Side-chain edits in a minibinder designed against a Bacillales GTPase

The target was an EF-Tu/IF-2/RF-3 family GTPase from Bacillales, possibly a single domain of it.

Target sequence: IGLDQDDVVLASAKSNIGIEEILEKIVEVVPAPDGDPEAPLKALIFDSEYDTYRGVISSLRIVDGVVKAGDNIRMMATGKEFEVTEVGINTPTQLPVDELTVGDVGYIIASIKNVDDSRVGDTITLASRPAAEPLQ

Starting binder sequence: DPPTRAELRAARRLRAILNGDPSVTDDEFRRFREALDVIPGGDADYIRRVLAARTIADLAGFPSSNPRRAALRLLAAVREVDAQ

Predicted starting complex, target first:
Amino acid sequence: IGLDQDDVVLASAKSNIGIEEILEKIVEVVPAPDGDPEAPLKALIFDSEYDTYRGVISSLRIVDGVVKAGDNIRMMATGKEFEVTEVGINTPTQLPVDELTVGDVGYIIASIKNVDDSRVGDTITLASRPAAEPLQ
Amino acid sequence: DPPTRAELRAARRLRAILNGDPSVTDDEFRRFREALDVIPGGDADYIRRVLAARTIADLAGFPSSNPRRAALRLLAAVREVDAQ
């Protein structure tokens, strides 16, 4: 398992096989998103952390829909609602973007003051157009 | 829709990293190698694969919220660079 991965990297460097194969592998193993960008927002919180200046930073996987700064989101486990002030990706530094949509992995910063309100495993949706069911 | 200048530059950077160009720092190559270890993993979760793929795009100077789409664009760019 690990030996096979190391052998592929070494063979790629030595044989100059590599770049197309690496990019093709990314396309293969990061599947096309099968969610619906026009559906109500469903996003999984997979990490949360507190930042002294920015407050709670929630890491999301977007399954359906779109989230942007200015949206009001609802935490489906509690019903609490918050305004999103920034969406972005880590690159490894935080890079704000215009939106996160289906298949994206990124972060949001919202008006969340308590990290307990951003729970790993919870589903985020839009307050104005909520998803019917949380992610399983 | 032909590759952009930025995409062509990114394709050349990826080739430089893979070929061990002297301009590539030890940290850049370590990050590249670590990402490659994750990408083909059998049961590696979706989030880890997306983040690894994003690292590849970032090291190329082509950061993207959608690394699958970035990989498709970069693949077209690599093919064009190789044809030249």

All structures and binding effects described here were model predictions, and experiments might show otherwise.

The first mutant combined N19D, R31A and I56Y, and its predicted binding fell far below that of the parent (the best design so far, here the starting binder). N19 had grazed target N16, R31 had rested on target P92, and I56 in helix 3 had packed against target I26. The mutant could not be placed with confidence, and no single edit could be blamed.

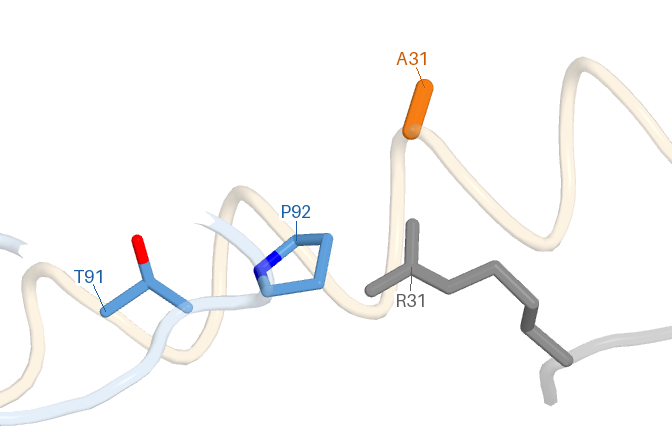
R31A near target T91 and P92, overlaid on the parent's pose, with the old side chain gray, the new one orange and target residues blue. Only one of the repeated predictions is pictured each time, with dashes for its possible hydrogen bonds; the text follows the consensus of the predictions, so the two can differ.

Calculations indicated that R54W, L74V and V78I together strongly disfavored complex formation, leaving no reliable pose. R54 in helix 3 had touched target I89 and hydrogen-bonded to the backbone of target V105, while L74 and V78 in helix 4 had covered target L23 and I19. Tryptophan may have been unable to reproduce that bond, but the other edits also reshaped hydrophobic contacts.

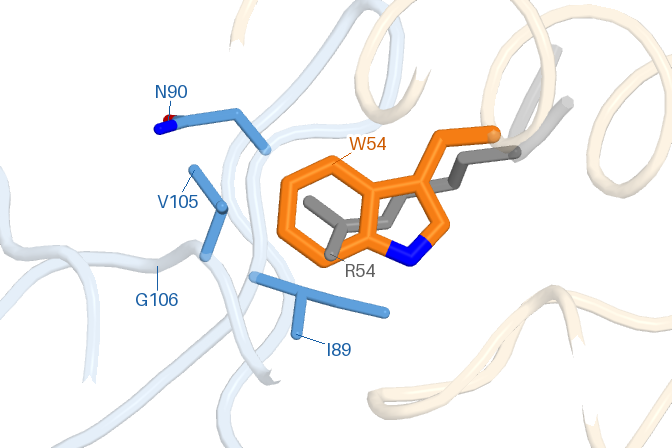
R54W with target I89, N90, V105 and G106.

The mutant carrying L14Y, L74F and L75F was predicted to associate far less readily than the parent. All three leucines had met target L23, with L14 also reaching target I19 and L75 reaching target E20 and E24. No dependable complex emerged, perhaps because three aromatic rings crowded one face of the target helix.

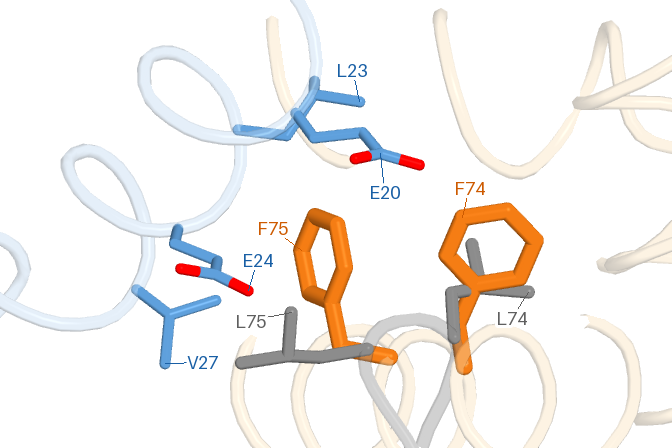
L74F and L75F with target E20, L23, E24 and V27.

R68A severely hurt predicted binding and left the binding mode unresolved. From helix 4, R68 had hydrogen-bonded to the backbone of target V27 and V30 and lain against both, as well as target P31 and A32. Alanine offers neither that reach nor side-chain hydrogen-bond donors, so this arginine probably anchored the binder where the target helix ends.

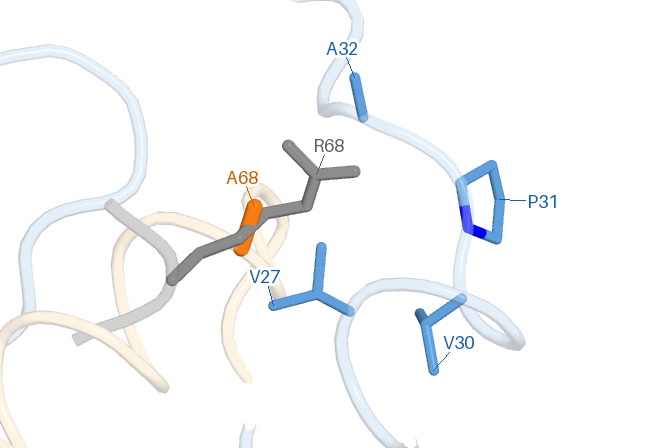
R68A with target V27, V30, P31 and A32.

For I56K, computed affinity was sharply down, with no credible pose. The edit put a charged amine where isoleucine had met target I26. Burying an unpaired charge against a hydrophobic side chain is costly, which could explain the loss.

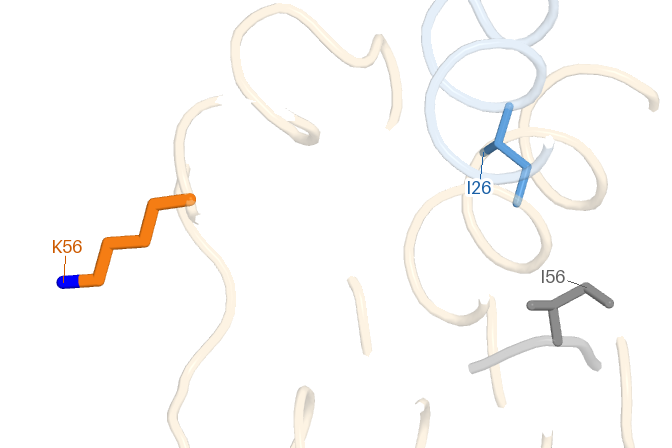
I56K near target I26, overlaid on the parent's pose.

The predicted effect of L18N was that binding became neither stronger nor weaker. L18 in helix 1 had touched target G18 and I19. Asparagine kept only the latter contact, and binder V78 also slipped off target I19. This site apparently tolerated a polar residue, but the edit was not retained.

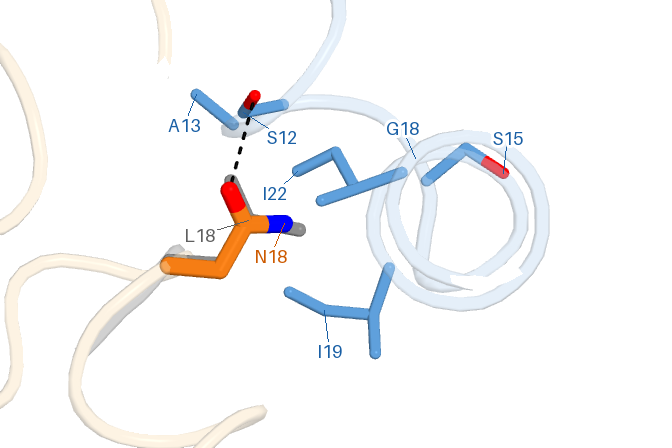
L18N with target S12, G18, I19 and I22.

When L18V, D58E and L75I were applied, modelled binding went down. V18 held target I19 but lost target G18, E58 stayed on target T91, and I75 kept target L23 and E24 but lost E20. Binder R54 also stopped packing against target I89. Thinner packing may have accounted for the decline, although the edits were not separated.

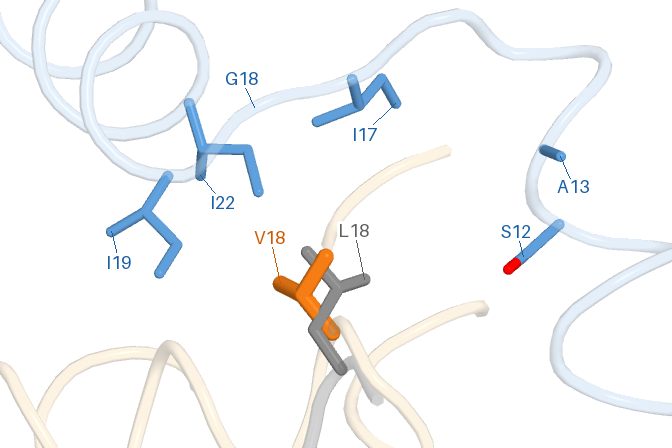
L18V with target G18, I19 and I22.

Calculations indicated that A71Q heavily disfavored the complex, for which no convincing arrangement was found. A71 in helix 4 had sat against target I26. A long, polar glutamine probably fitted poorly into this close, hydrophobic space.

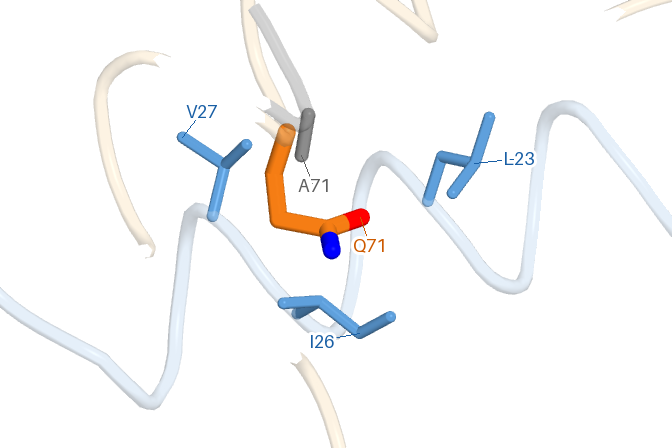
A71Q with target L23, I26 and V27.

The R15A mutant was expected to associate less readily than the parent. R15 in helix 1 had only brushed target N16 and I19, and alanine still brushed I19. So small a change in contact did not explain the result, though the lost positive charge may have mattered near a target helix bearing E20, E21 and E24.

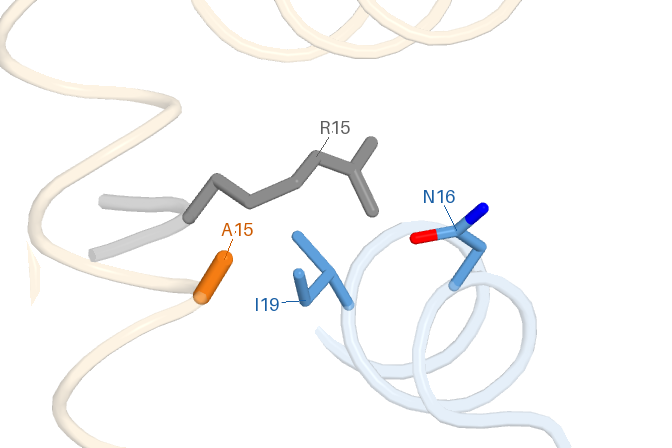
R15A with target N16 and I19.

Together, R33L, S65K and N66D greatly helped predicted binding, and this mutant became the parent. In a binder loop, S65 had simply touched target D104, whereas K65 formed a salt bridge with it and also packed against target I89. Position 33 made no lasting target contact before or after, and D66 gave up the faint contact of N66 with target D104. Binder Y46 and I47 gained packing on target G103 and V105, respectively. The new charge pair was a plausible contributor, but its share was not isolated.

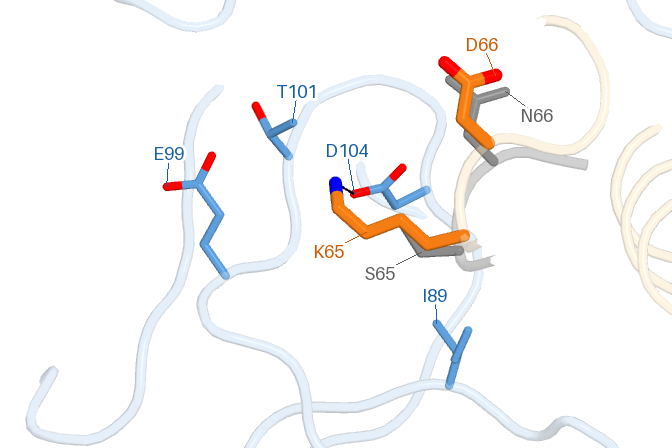
S65K and N66D with target I89, E99, T101 and D104.

For D26G, predicted affinity was down. Neither residue at this helix 2 position touched the target steadily, so contacts offered no explanation. Glycine may have loosened the binder's own helix.

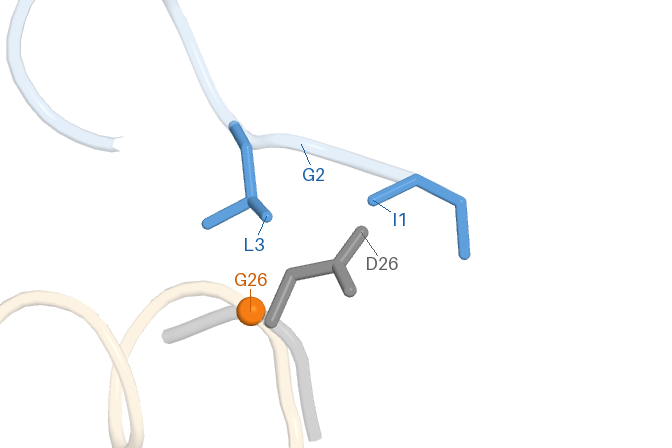
D26G with target I1, G2 and L3.

The expected effect of R15N, L36E and L74R was much weaker binding, and the pose became uncertain. R15 had skimmed target I19, while L36 in helix 2 and L74 had packed against target I22 and L23. Placing charges on these hydrophobic residues was presumably unfavorable, though removing R15 could also have contributed.

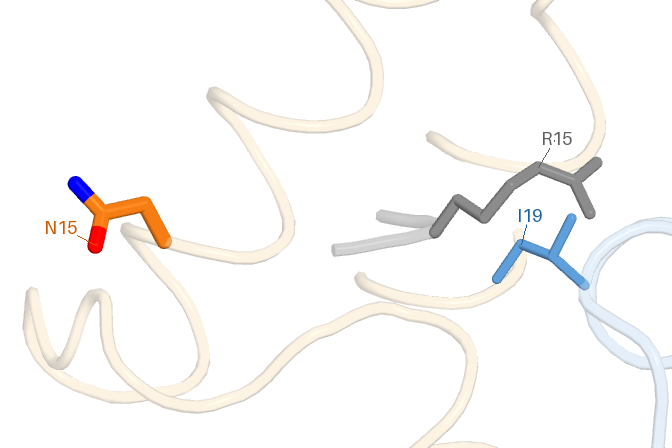
R15N near target I19, overlaid on the parent's pose.

When A71V was applied, modelled binding stayed about level, and the parent was kept. Valine extended the contact from target I26 to L23 and V27, and binder K65 gained target V97. However, binder A53, R68 and L74 lost their packing on target I26, V27 and L23, respectively. Unlike glutamine, a small hydrophobic residue seemed to fit, though at its neighbors' expense.

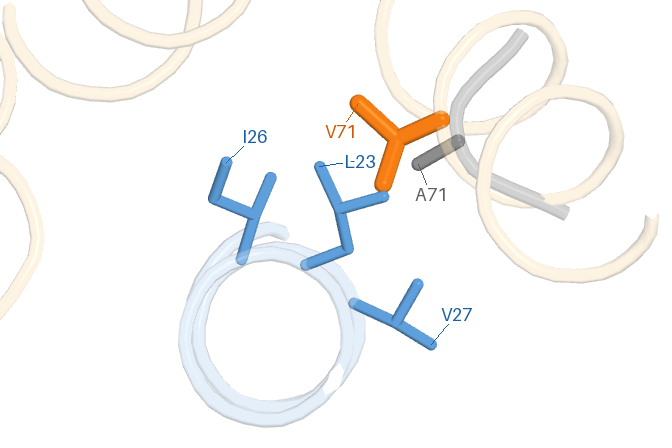
A71V with target L23, I26 and V27.

Calculations indicated that K65R strongly disfavored complex formation. Arginine kept the salt bridge with target D104, but left target I89 for V97 and hydrogen-bonded to the backbone of target E99. Binder Y46 lost packing on target G103, and binder D58 on target T91. Positive charge alone was apparently insufficient, and the bulkier group may have shifted the surrounding interface.

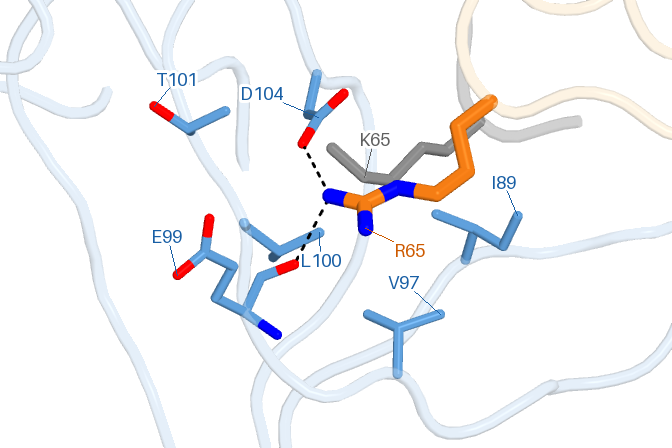
K65R with target I89, V97, E99 and D104.

The P40Y mutant was predicted to associate more readily and became the new parent. Proline in helix 2 had hardly reached target K25, whereas tyrosine packed against it, and binder R49 gained a hydrogen bond to the backbone of target V29. An aromatic ring can lie along the aliphatic stem of lysine, and removing proline may also have eased the helix.

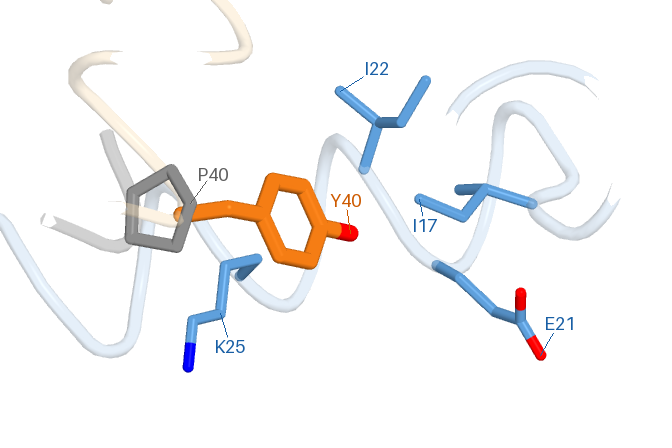
P40Y with target I17, E21, I22 and K25.

R15E badly hurt predicted binding, and no trustworthy pose remained. R15 had made only glancing contact with target I19, too little to account for this. Charge reversal costing more than alanine was consistent with an electrostatic role, either toward the target's glutamates or within the binder.

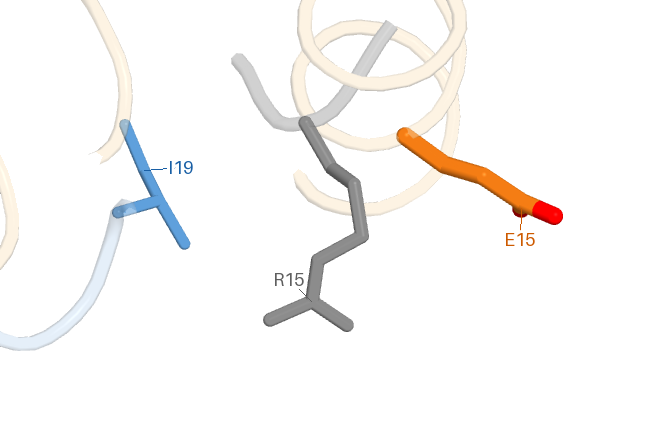
R15E near target I19, overlaid on the parent's pose.

For L14H, computed affinity was essentially flat, and the edit was not carried forward. Histidine in helix 1 packed against target I19 as leucine had, suggesting that a ring could serve here. New contacts of binder F32 with target I22 and binder Y40 with target K14 brought no clear advantage.

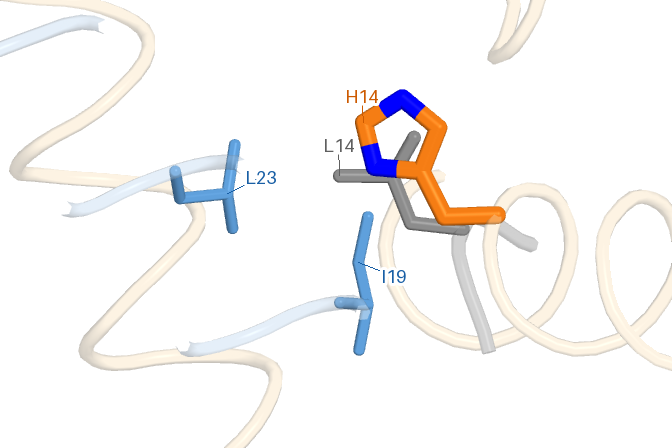
L14H with target I19 and L23.

The predicted effect of R15D, D37N and Y46R was far weaker binding, without a well-defined complex. D37 had no stable target contact, but Y46 in helix 3 had packed against target P31, R61 and G103 and hydrogen-bonded to the G103 backbone. An arginine there might have been repelled by target R61. However, R15D removed the light contact with target I19 and resembled the damaging R15E, so the cause remained open.

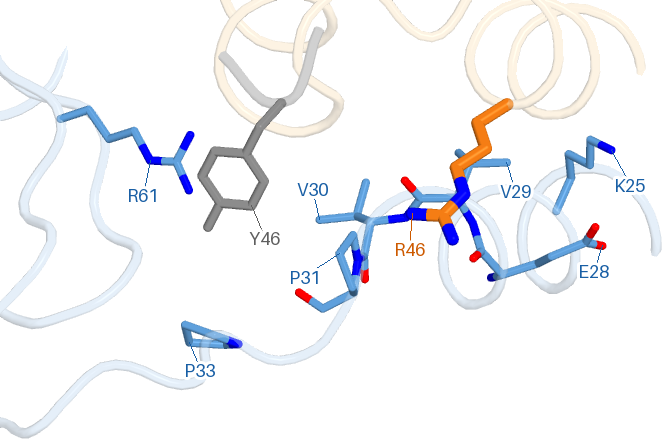
Y46R near target V29, P31 and R61, overlaid on the parent's pose.

When L18V, Y46H and L74M were applied, modelled binding dropped steeply. V18 kept target I19, lost target G18 and made a backbone hydrogen bond to target S12, while M74 stayed on target L23. H46 retained only target R61, giving up target P31 and G103, including the hydrogen bond. Binder I39 gained target V29, but binder R31 left target P92, A53 left target I26, and R49 lost its bond to target V29. The shorter residue at position 46 was a plausible but unproven cause.

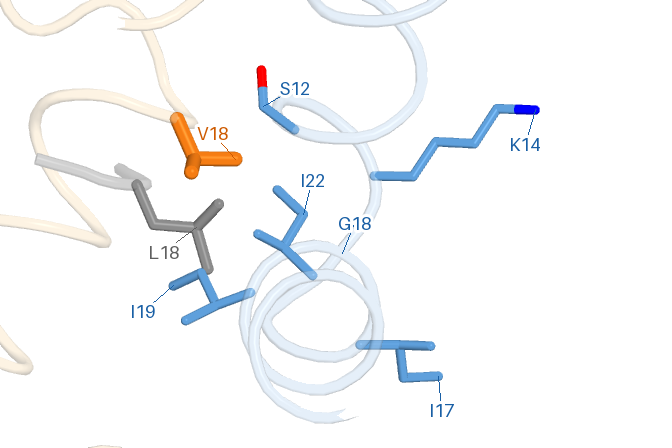
L18V with target S12, G18, I19 and I22.

The best design overall carried R33L, P40Y, S65K and N66D. It had a confidently modelled interface and was predicted to bind far better than the starting binder.

Final binder sequence: DPPTRAELRAARRLRAILNGDPSVTDDEFRRFLEALDVIYGGDADYIRRVLAARTIADLAGFPSKDPRRAALRLLAAVREVDAQ

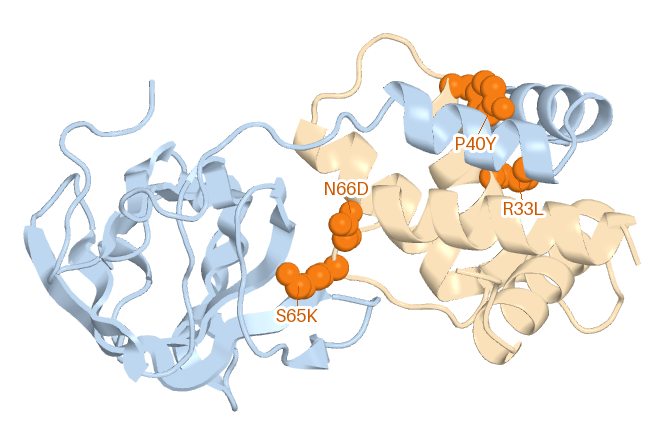
The final complex, with the target pale blue, the binder pale orange and side chains that differ from the start shown as orange spheres.

The predictions favored a binder that covered the hydrophobic helix face formed by target I19, I22, L23, I26 and V27 with aliphatic side chains, notably L36, I39, I56, L72, L74 and L75, and with alanine or valine at position 71. Binder I47, V50 and L51 covered target V105. Polar contacts bordered this packing: binder R68, Y46, R49 and R54 hydrogen-bonded to the target backbone, and R79 paired with target E20 and E24. Of these, only R68 was tested alone, and it appeared essential.

The predictions also favored lysine over arginine at binder position 65, beside target D104, tyrosine at position 40 against target K25, and arginine at position 15 despite its sparse contacts. Positions 14 and 18 tolerated histidine and asparagine, respectively. The predictions disfavored lysine or glutamine against target I26, an acidic residue at position 15 and glycine at position 26. Combinations that replaced Y46 or brought aromatic or charged side chains onto target L23 also fared poorly.